# Minibinder review: a bacterial cyclic nucleotide-binding domain-containing protein

Target sequence: MSTSYAHILRDVDILADLSLERLEKVASIGEERTYQGTEIVFKENTTSTELYIILEGRIEILVDPSTLGPSVDGPTGAKTIAVLRRGESFGEVALVDQGIRTASAMCVKDGTKLLVVKQNEFDKLCQVDFELGYVVMRNIAADLSFKLRQTDLMVRSL

Starting binder: MESEAERIYERYIARAKRLEKKASPEVKVVLRAIEKILEFSRKIGNVDLYDKGDELLDILEEQ

Backbone model:
């Protein structure tokens, strides 16, 4: 039953090109957590130590409007900048370092299920499987490089 | 008498760390991911795996 997540993990961008065996290794170190709607998974400006993969439900990525640049009449609450669904991941930076969350993540639906991968458990896995570590880190670096080019001046000009 | 693979690793990791010193927080994260790519390439021992790390360093340095 530890292999029940492999079909979902196959579609996760940072896990692209991993064999079924390696996807099962990632699943085996993950912890399933279930959330209710409006529950906060993590807050902006807290320490990043976990990767999340959406098994079921919806996640909103929220930012404090003041960090988006000058605003004449900015909203008083957090602003949604992305909505993520089953087969998507968030918090990948945790696998690179223990930096600071740059956004909050909130569950939209009751019964949202996340597979939670702790940085330290991922590191242990990579110490016994260097090719897994290489592939995942390659995928993360490429994704982040692409996002840096995409989020630059266009986002801030809004 | 260092191997070619080890010389390549040492050159690329030194470049990544130089760029990291002056990088923004967001770019630092990408550079740290590249450093891990280089470390895994070294541990696997396949010189062709360094090509991706080198490509990403070139992209970041052009910014």

All structures and outcomes here were computed, with the effect of each change inferred from a predicted complex rather than measured.

## Along the binder's second helix

Step 1. Carrying A33D, the binder was predicted to bind far more weakly than the starting design. A33, in helix 2, had nestled against the target's V96, M137 and A141. With aspartate there, no reliable complex emerged, probably because this small, greasy site could accommodate neither the extra bulk nor a buried charge.

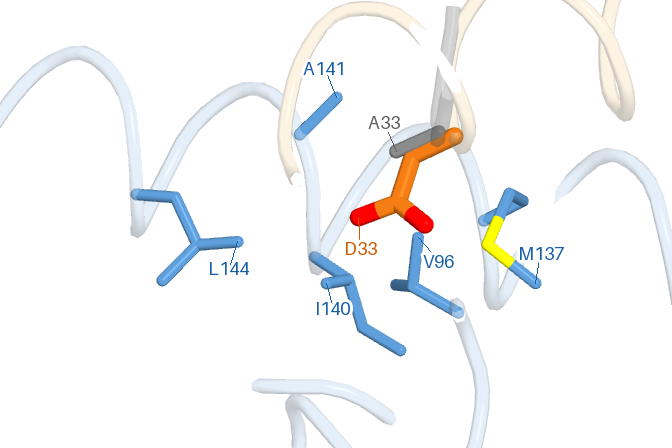
A33D laid onto the earlier design's pose near target V96, M137 and A141, with the old side chain gray, the new one orange and target residues blue. Here and below, any dashes link polar atoms that lie close in one sampled model; the text counts only contacts that most of the models share.

Step 2. E26Y, K43W and L56S came next, and the prediction was a large loss of binding. E26 had only grazed the target's L148, whereas Y26 lay against L144 and L148 and hydrogen-bonded to the L144 backbone. W43 kept the lysine's contact with target F130. In helix 3, S56 lost the leucine's hold on target A141, and K52 left target R138. That loosening may have outweighed the tyrosine's new contacts, though no change was isolated.

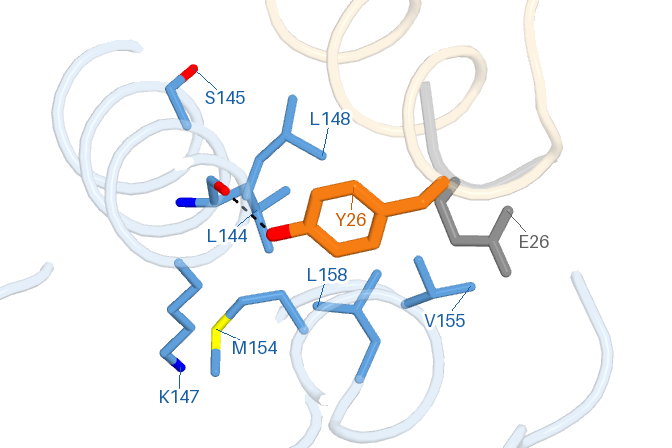
E26Y beside target L144, S145 and L148.

Step 3. For predicted binding, I37L was beneficial, and this variant became the incumbent. I37, midway along helix 2, had touched the target's Y134, M137 and R138. Leucine kept Y134 and R138 but not M137, and binder V29 lost target V96, so the contacts did not explain the gain. Leucine branches farther from the backbone and may simply have suited the helix and the site better.

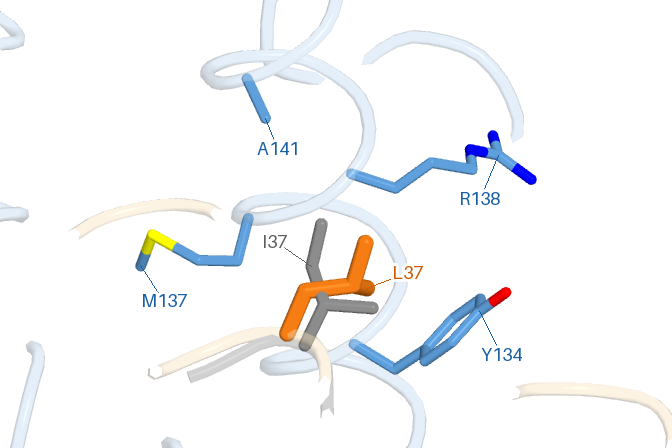
I37L among target Y134, M137, R138 and A141.

Step 4. Variant K36E behaved in the model as a severely compromised binder. K36 had rested against the target's V96 and M137, and the glutamate variant could not be placed with confidence. Lysine offers a long hydrocarbon stem to such residues. Glutamate is shorter and might also have been repelled by the target's D97.

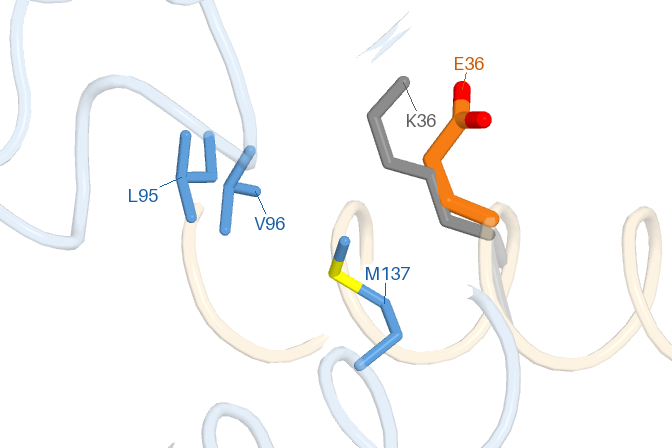
K36E laid onto the earlier design's pose beside target L95, V96 and M137.

Step 5. The next variant combined K36R, L37I and I44N, and its predicted binding was much weaker than the incumbent's. No dependable pose remained. R36 kept the positive charge beside the target's V96 and M137, I37 undid step 3, and N44 put a polar amide where isoleucine had covered target F130, E131 and Y134. Since the starting design had tolerated I37, the reversion alone seemed unlikely to explain the collapse.

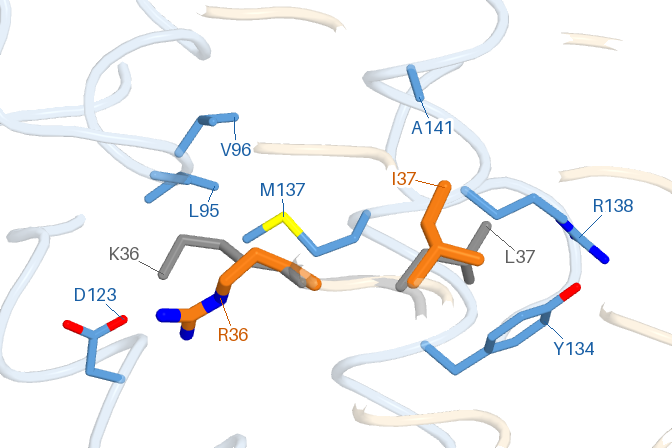
L37I and K36R with target V96, Y134, M137 and R138.

## Helix 3 and the binder's C-terminus

Step 6. With L56I, the binder was predicted to underperform the incumbent by a wide margin. Both side chains touched the target's A141 and A142, so the contacts gave no explanation. Isoleucine's branch next to the backbone may have fitted poorly in helix 3 or against this shallow alanine surface.

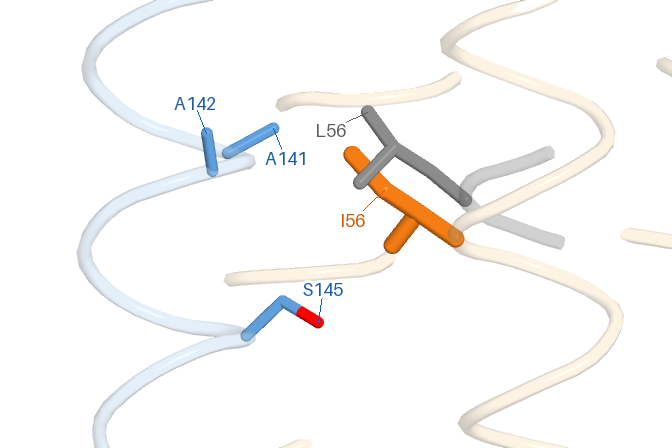
L56I facing target A141, A142 and S145.

Step 7. Carrying L49D, the binder was greatly impaired in predicted binding. L49, in helix 3, had leaned on the target's Y134 and hydrogen-bonded to it through its own backbone. D49 still touched and hydrogen-bonded to Y134, and it added a salt bridge to target R138. Although V29 regained target V96, the binder's K52, L56 and I59 lost target R138, A141 and R149, respectively. The new charge pair apparently came at the cost of seating helix 3.

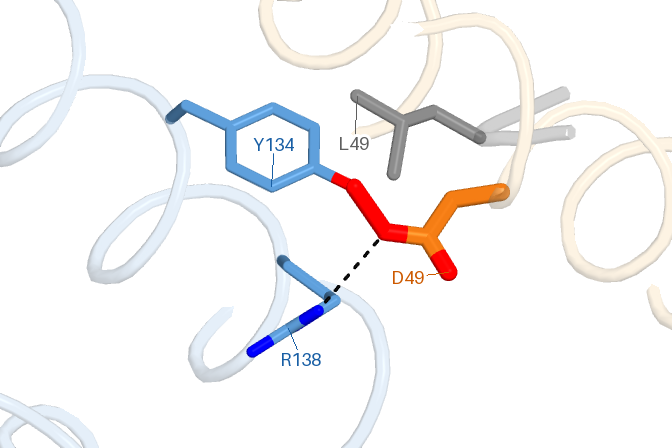
L49D near target Y134 and R138, with the old binder laid onto the new pose.

Step 8. R32K, L49K and Q63L were examined together, and the predicted effect was enhanced binding. This variant became the incumbent, with L37 carried forward. K32 preserved the arginine's salt bridge to the target's D97. K49 kept the contact and backbone hydrogen bond with target Y134 while adding a salt bridge to E131. At the C-terminus, glutamine had only brushed target L148 and R149, whereas L63 settled against L148. Either the new charge pair or the hydrophobic contact could have helped, but neither was tested alone.

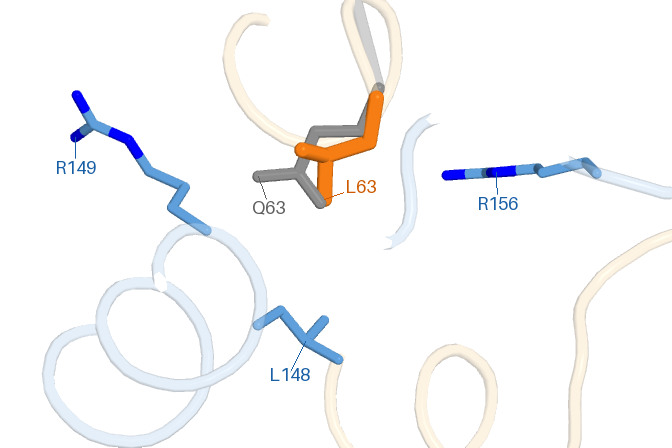
Q63L near target L148, R149 and R156.

## Around the target's Y134 and M137

Step 9. The combination of L37Q, F40Y and L56Y was strongly detrimental to predicted binding. The model found no convincing arrangement for the complex. In the incumbent, L37 met the target's Y134, M137 and R138, F40 lay among C126, F130, G133, Y134 and M137, and L56 covered A141. A polar amide at 37 or a bulky ring at 56 could each have disrupted this largely nonpolar fit.

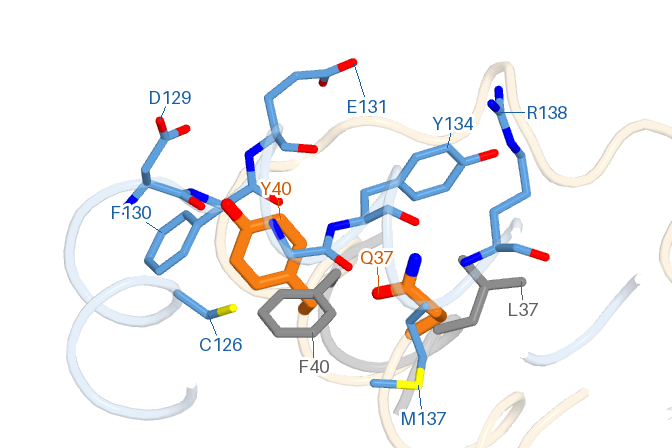
F40Y and L37Q laid onto the earlier design's pose near target F130, Y134, M137 and R138.

Step 10. Variant F40Y behaved in the model as roughly equivalent to the incumbent, which was retained. Tyrosine occupied the same target pocket as phenylalanine, from C126 to M137, and its hydroxyl found no hydrogen-bonding partner on the target. This pointed to L37Q, L56Y or a combined effect as the trouble in step 9.

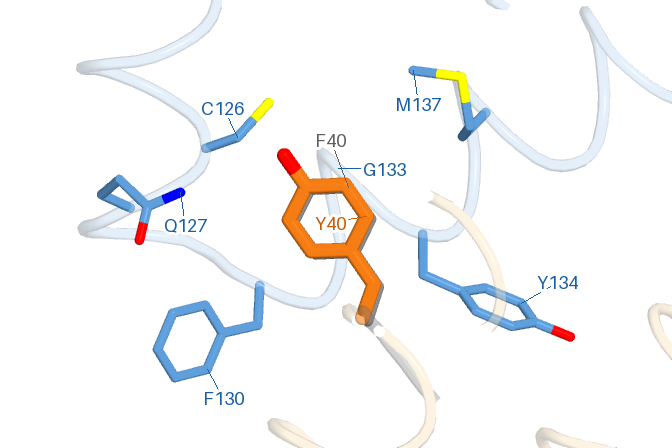
F40Y among target C126, F130, G133, Y134 and M137.

Step 11. The L37M variant had weaker predicted binding than the incumbent. Methionine reached the same target residues, Y134, M137 and R138, but other contacts shifted. Binder V27 and V30 lost target L148, V30 picked up A141, and K49 lost its backbone hydrogen bond to Y134. The longer, more flexible side chain may have nudged the whole binder out of position.

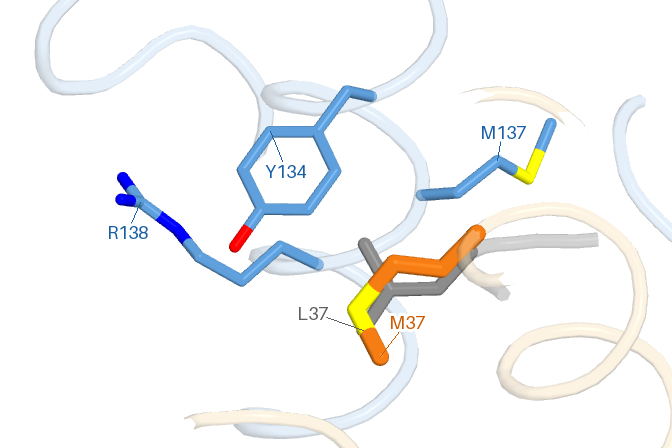
L37M against target Y134, M137 and R138.

## The flanks of the interface

Step 12. With E26Y, V27Y and K43L, the binder was expected to underperform the incumbent. Y26 again lay against the target's L144 and L148 and bonded to the L144 backbone, while Y27 took over valine's contact with L148. L43 still touched target F130 but could not make the lysine's hydrogen bond to Q127. The K32 salt bridge to target D97 and the F40 contact with F130 also disappeared. Gains at one end of helix 2 seemed to be offset by losses farther along.

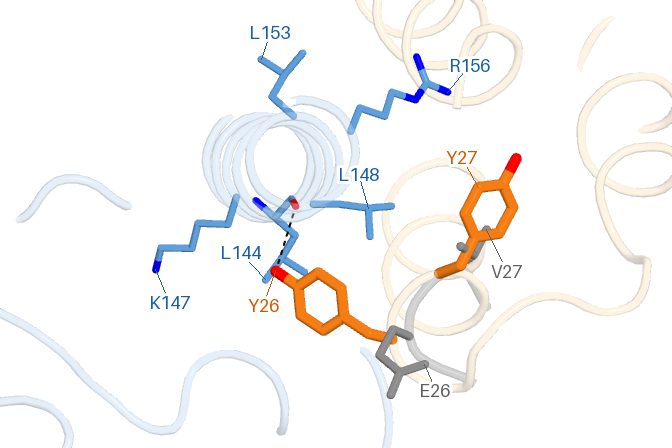
E26Y and V27Y near target L144, K147 and L148.

Step 13. Carrying K32D, K36Q and I59V, the binder was impaired in predicted binding. D32 touched the target's V96, but replaced the salt bridge to D97 with a close approach of like charges. Q36 kept target M137 and hydrogen-bonded to the V96 backbone, and V59 retained isoleucine's contact with target R149. Charge repulsion was the most plausible cause, although it was not isolated.

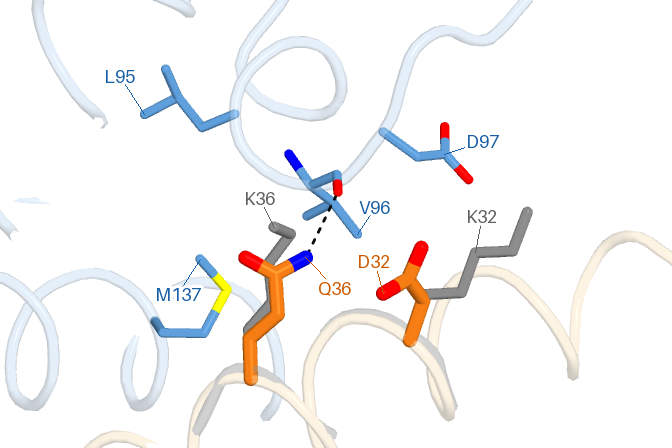
K36Q and K32D beside target V96, D97 and M137.

Step 14. K36V, K43V and L63Q were tried next, and the predicted result was sharply reduced binding. No trustworthy pose was obtained. The short valines replaced lysines that had reached the target's V96 and M137 from position 36, and Q127 and F130 from position 43. Q63 restored the starting residue where leucine had met target L148. Lost reach and valine's weaker preference for helices may both have contributed.

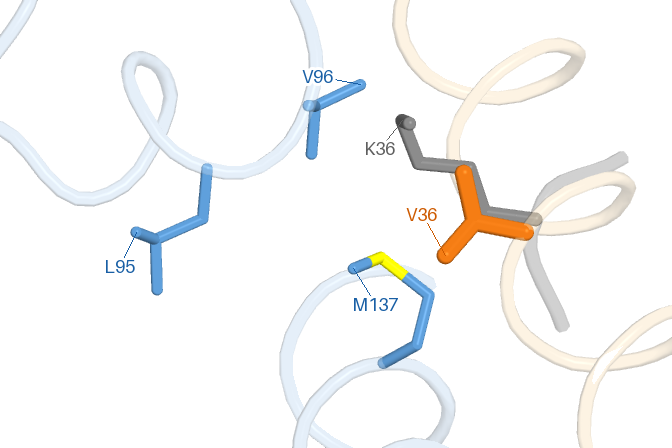
K36V laid onto the earlier design's pose near target L95, V96 and M137.

## Facing the target's F130 to R149 stretch

Step 15. For predicted binding, the set L37V, K52R and L63F was highly detrimental. V37 still touched the target's Y134, M137 and R138, R52 stayed against R138, and F63 extended beyond L148 to R149 and D152. The contacts therefore did not account for the loss. Valine may have underfilled the site at 37, or arginine may have sat less comfortably than lysine beside the positive R138.

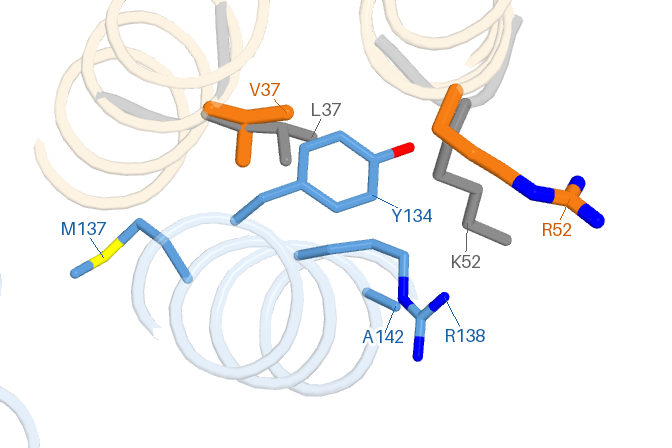
L37V and K52R with target Y134, M137, R138 and A142.

Step 16. The variant with I44Y, I59V and L63N behaved in the model as a poorer binder than the incumbent. Y44 kept the target's E131 and Y134 and hydrogen-bonded to E131, but gave up F130, while K49 lost its salt bridge to E131. V59 remained on target R149, and N63 left L148 to skim R149. The tyrosine may have competed with K49 for the glutamate, and the loss of hydrophobic cover at 63 may have added to the cost.

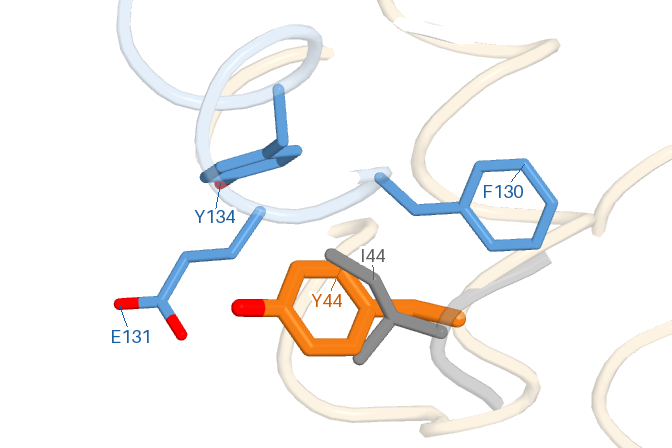
I44Y beside target F130, E131 and Y134.

Step 17. The variant combining V29I, L37M and I44L had far weaker predicted binding than the incumbent. I29 kept valine's contact with the target's V93, and M37 kept leucine's partners, but L44 lost target Y134. As in step 11, V27 and V30 left target L148 and V30 gained A141, though E26 now touched L148. The recurring shift suggested an effect of M37, and the larger loss suggested a further cost from I29, L44 or both.

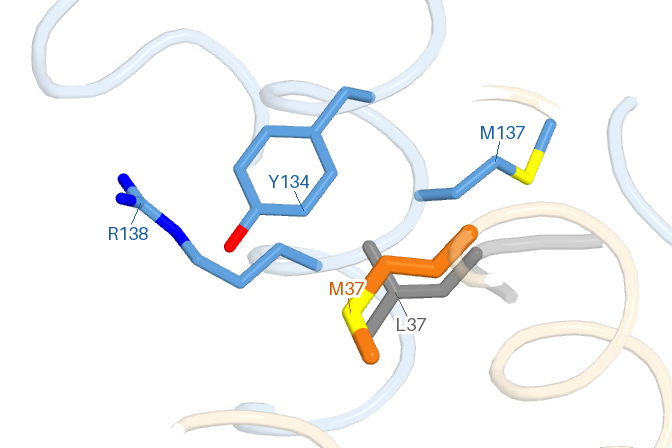
L37M with target Y134, M137 and R138.

## What the target wants from a binder

The best design was the step 8 incumbent, carrying R32K, I37L, L49K and Q63L. It had a confidently modelled interface and was predicted to bind better than the start.

Final binder: MESEAERIYERYIARAKRLEKKASPEVKVVLKAIEKLLEFSRKIGNVDKYDKGDELLDILEEL

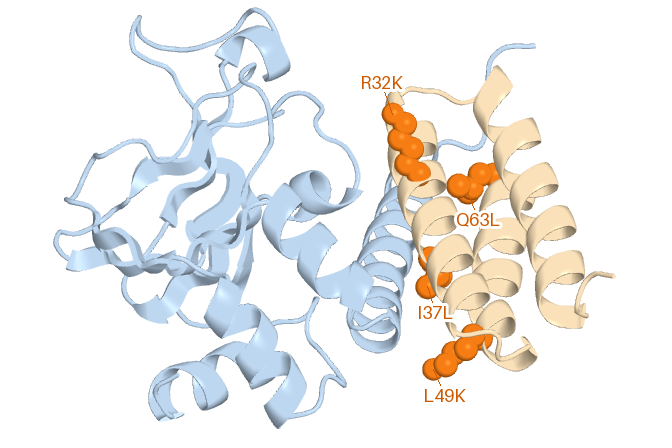
The final complex, with the target pale blue, the binder pale orange and side chains that differ from the start as orange spheres.

The predictions favored a closely fitted hydrophobic face on helix 2. They kept a small alanine at 33 against the target's V96 and A141, preferred leucine at 37 against Y134, M137 and R138, and accepted phenylalanine or tyrosine at 40 beside F130. The binder's V27, V29, V30 and I44 extended this face. Along helix 3 and the tail, the best design placed L56 on target A141, I59 on R149 and L63 on L148.

Around that core, the predictions favored long, positive side chains: K32 paired with target D97, K49 paired with E131, K36 lying across V96 and M137, and K43 reaching Q127. Support for 32 and 43, and for the benefit of K49 and L63, came only from combined changes.

The clearest things to avoid were acidic residues at 33, 36 and 49, and probably at 32. Even conservative swaps, such as isoleucine or methionine at 37 and isoleucine at 56, weakened predicted binding. New hydrogen bonds and salt bridges did not rescue variants that lost contacts elsewhere, so the predictions favored additions that left both helices seated.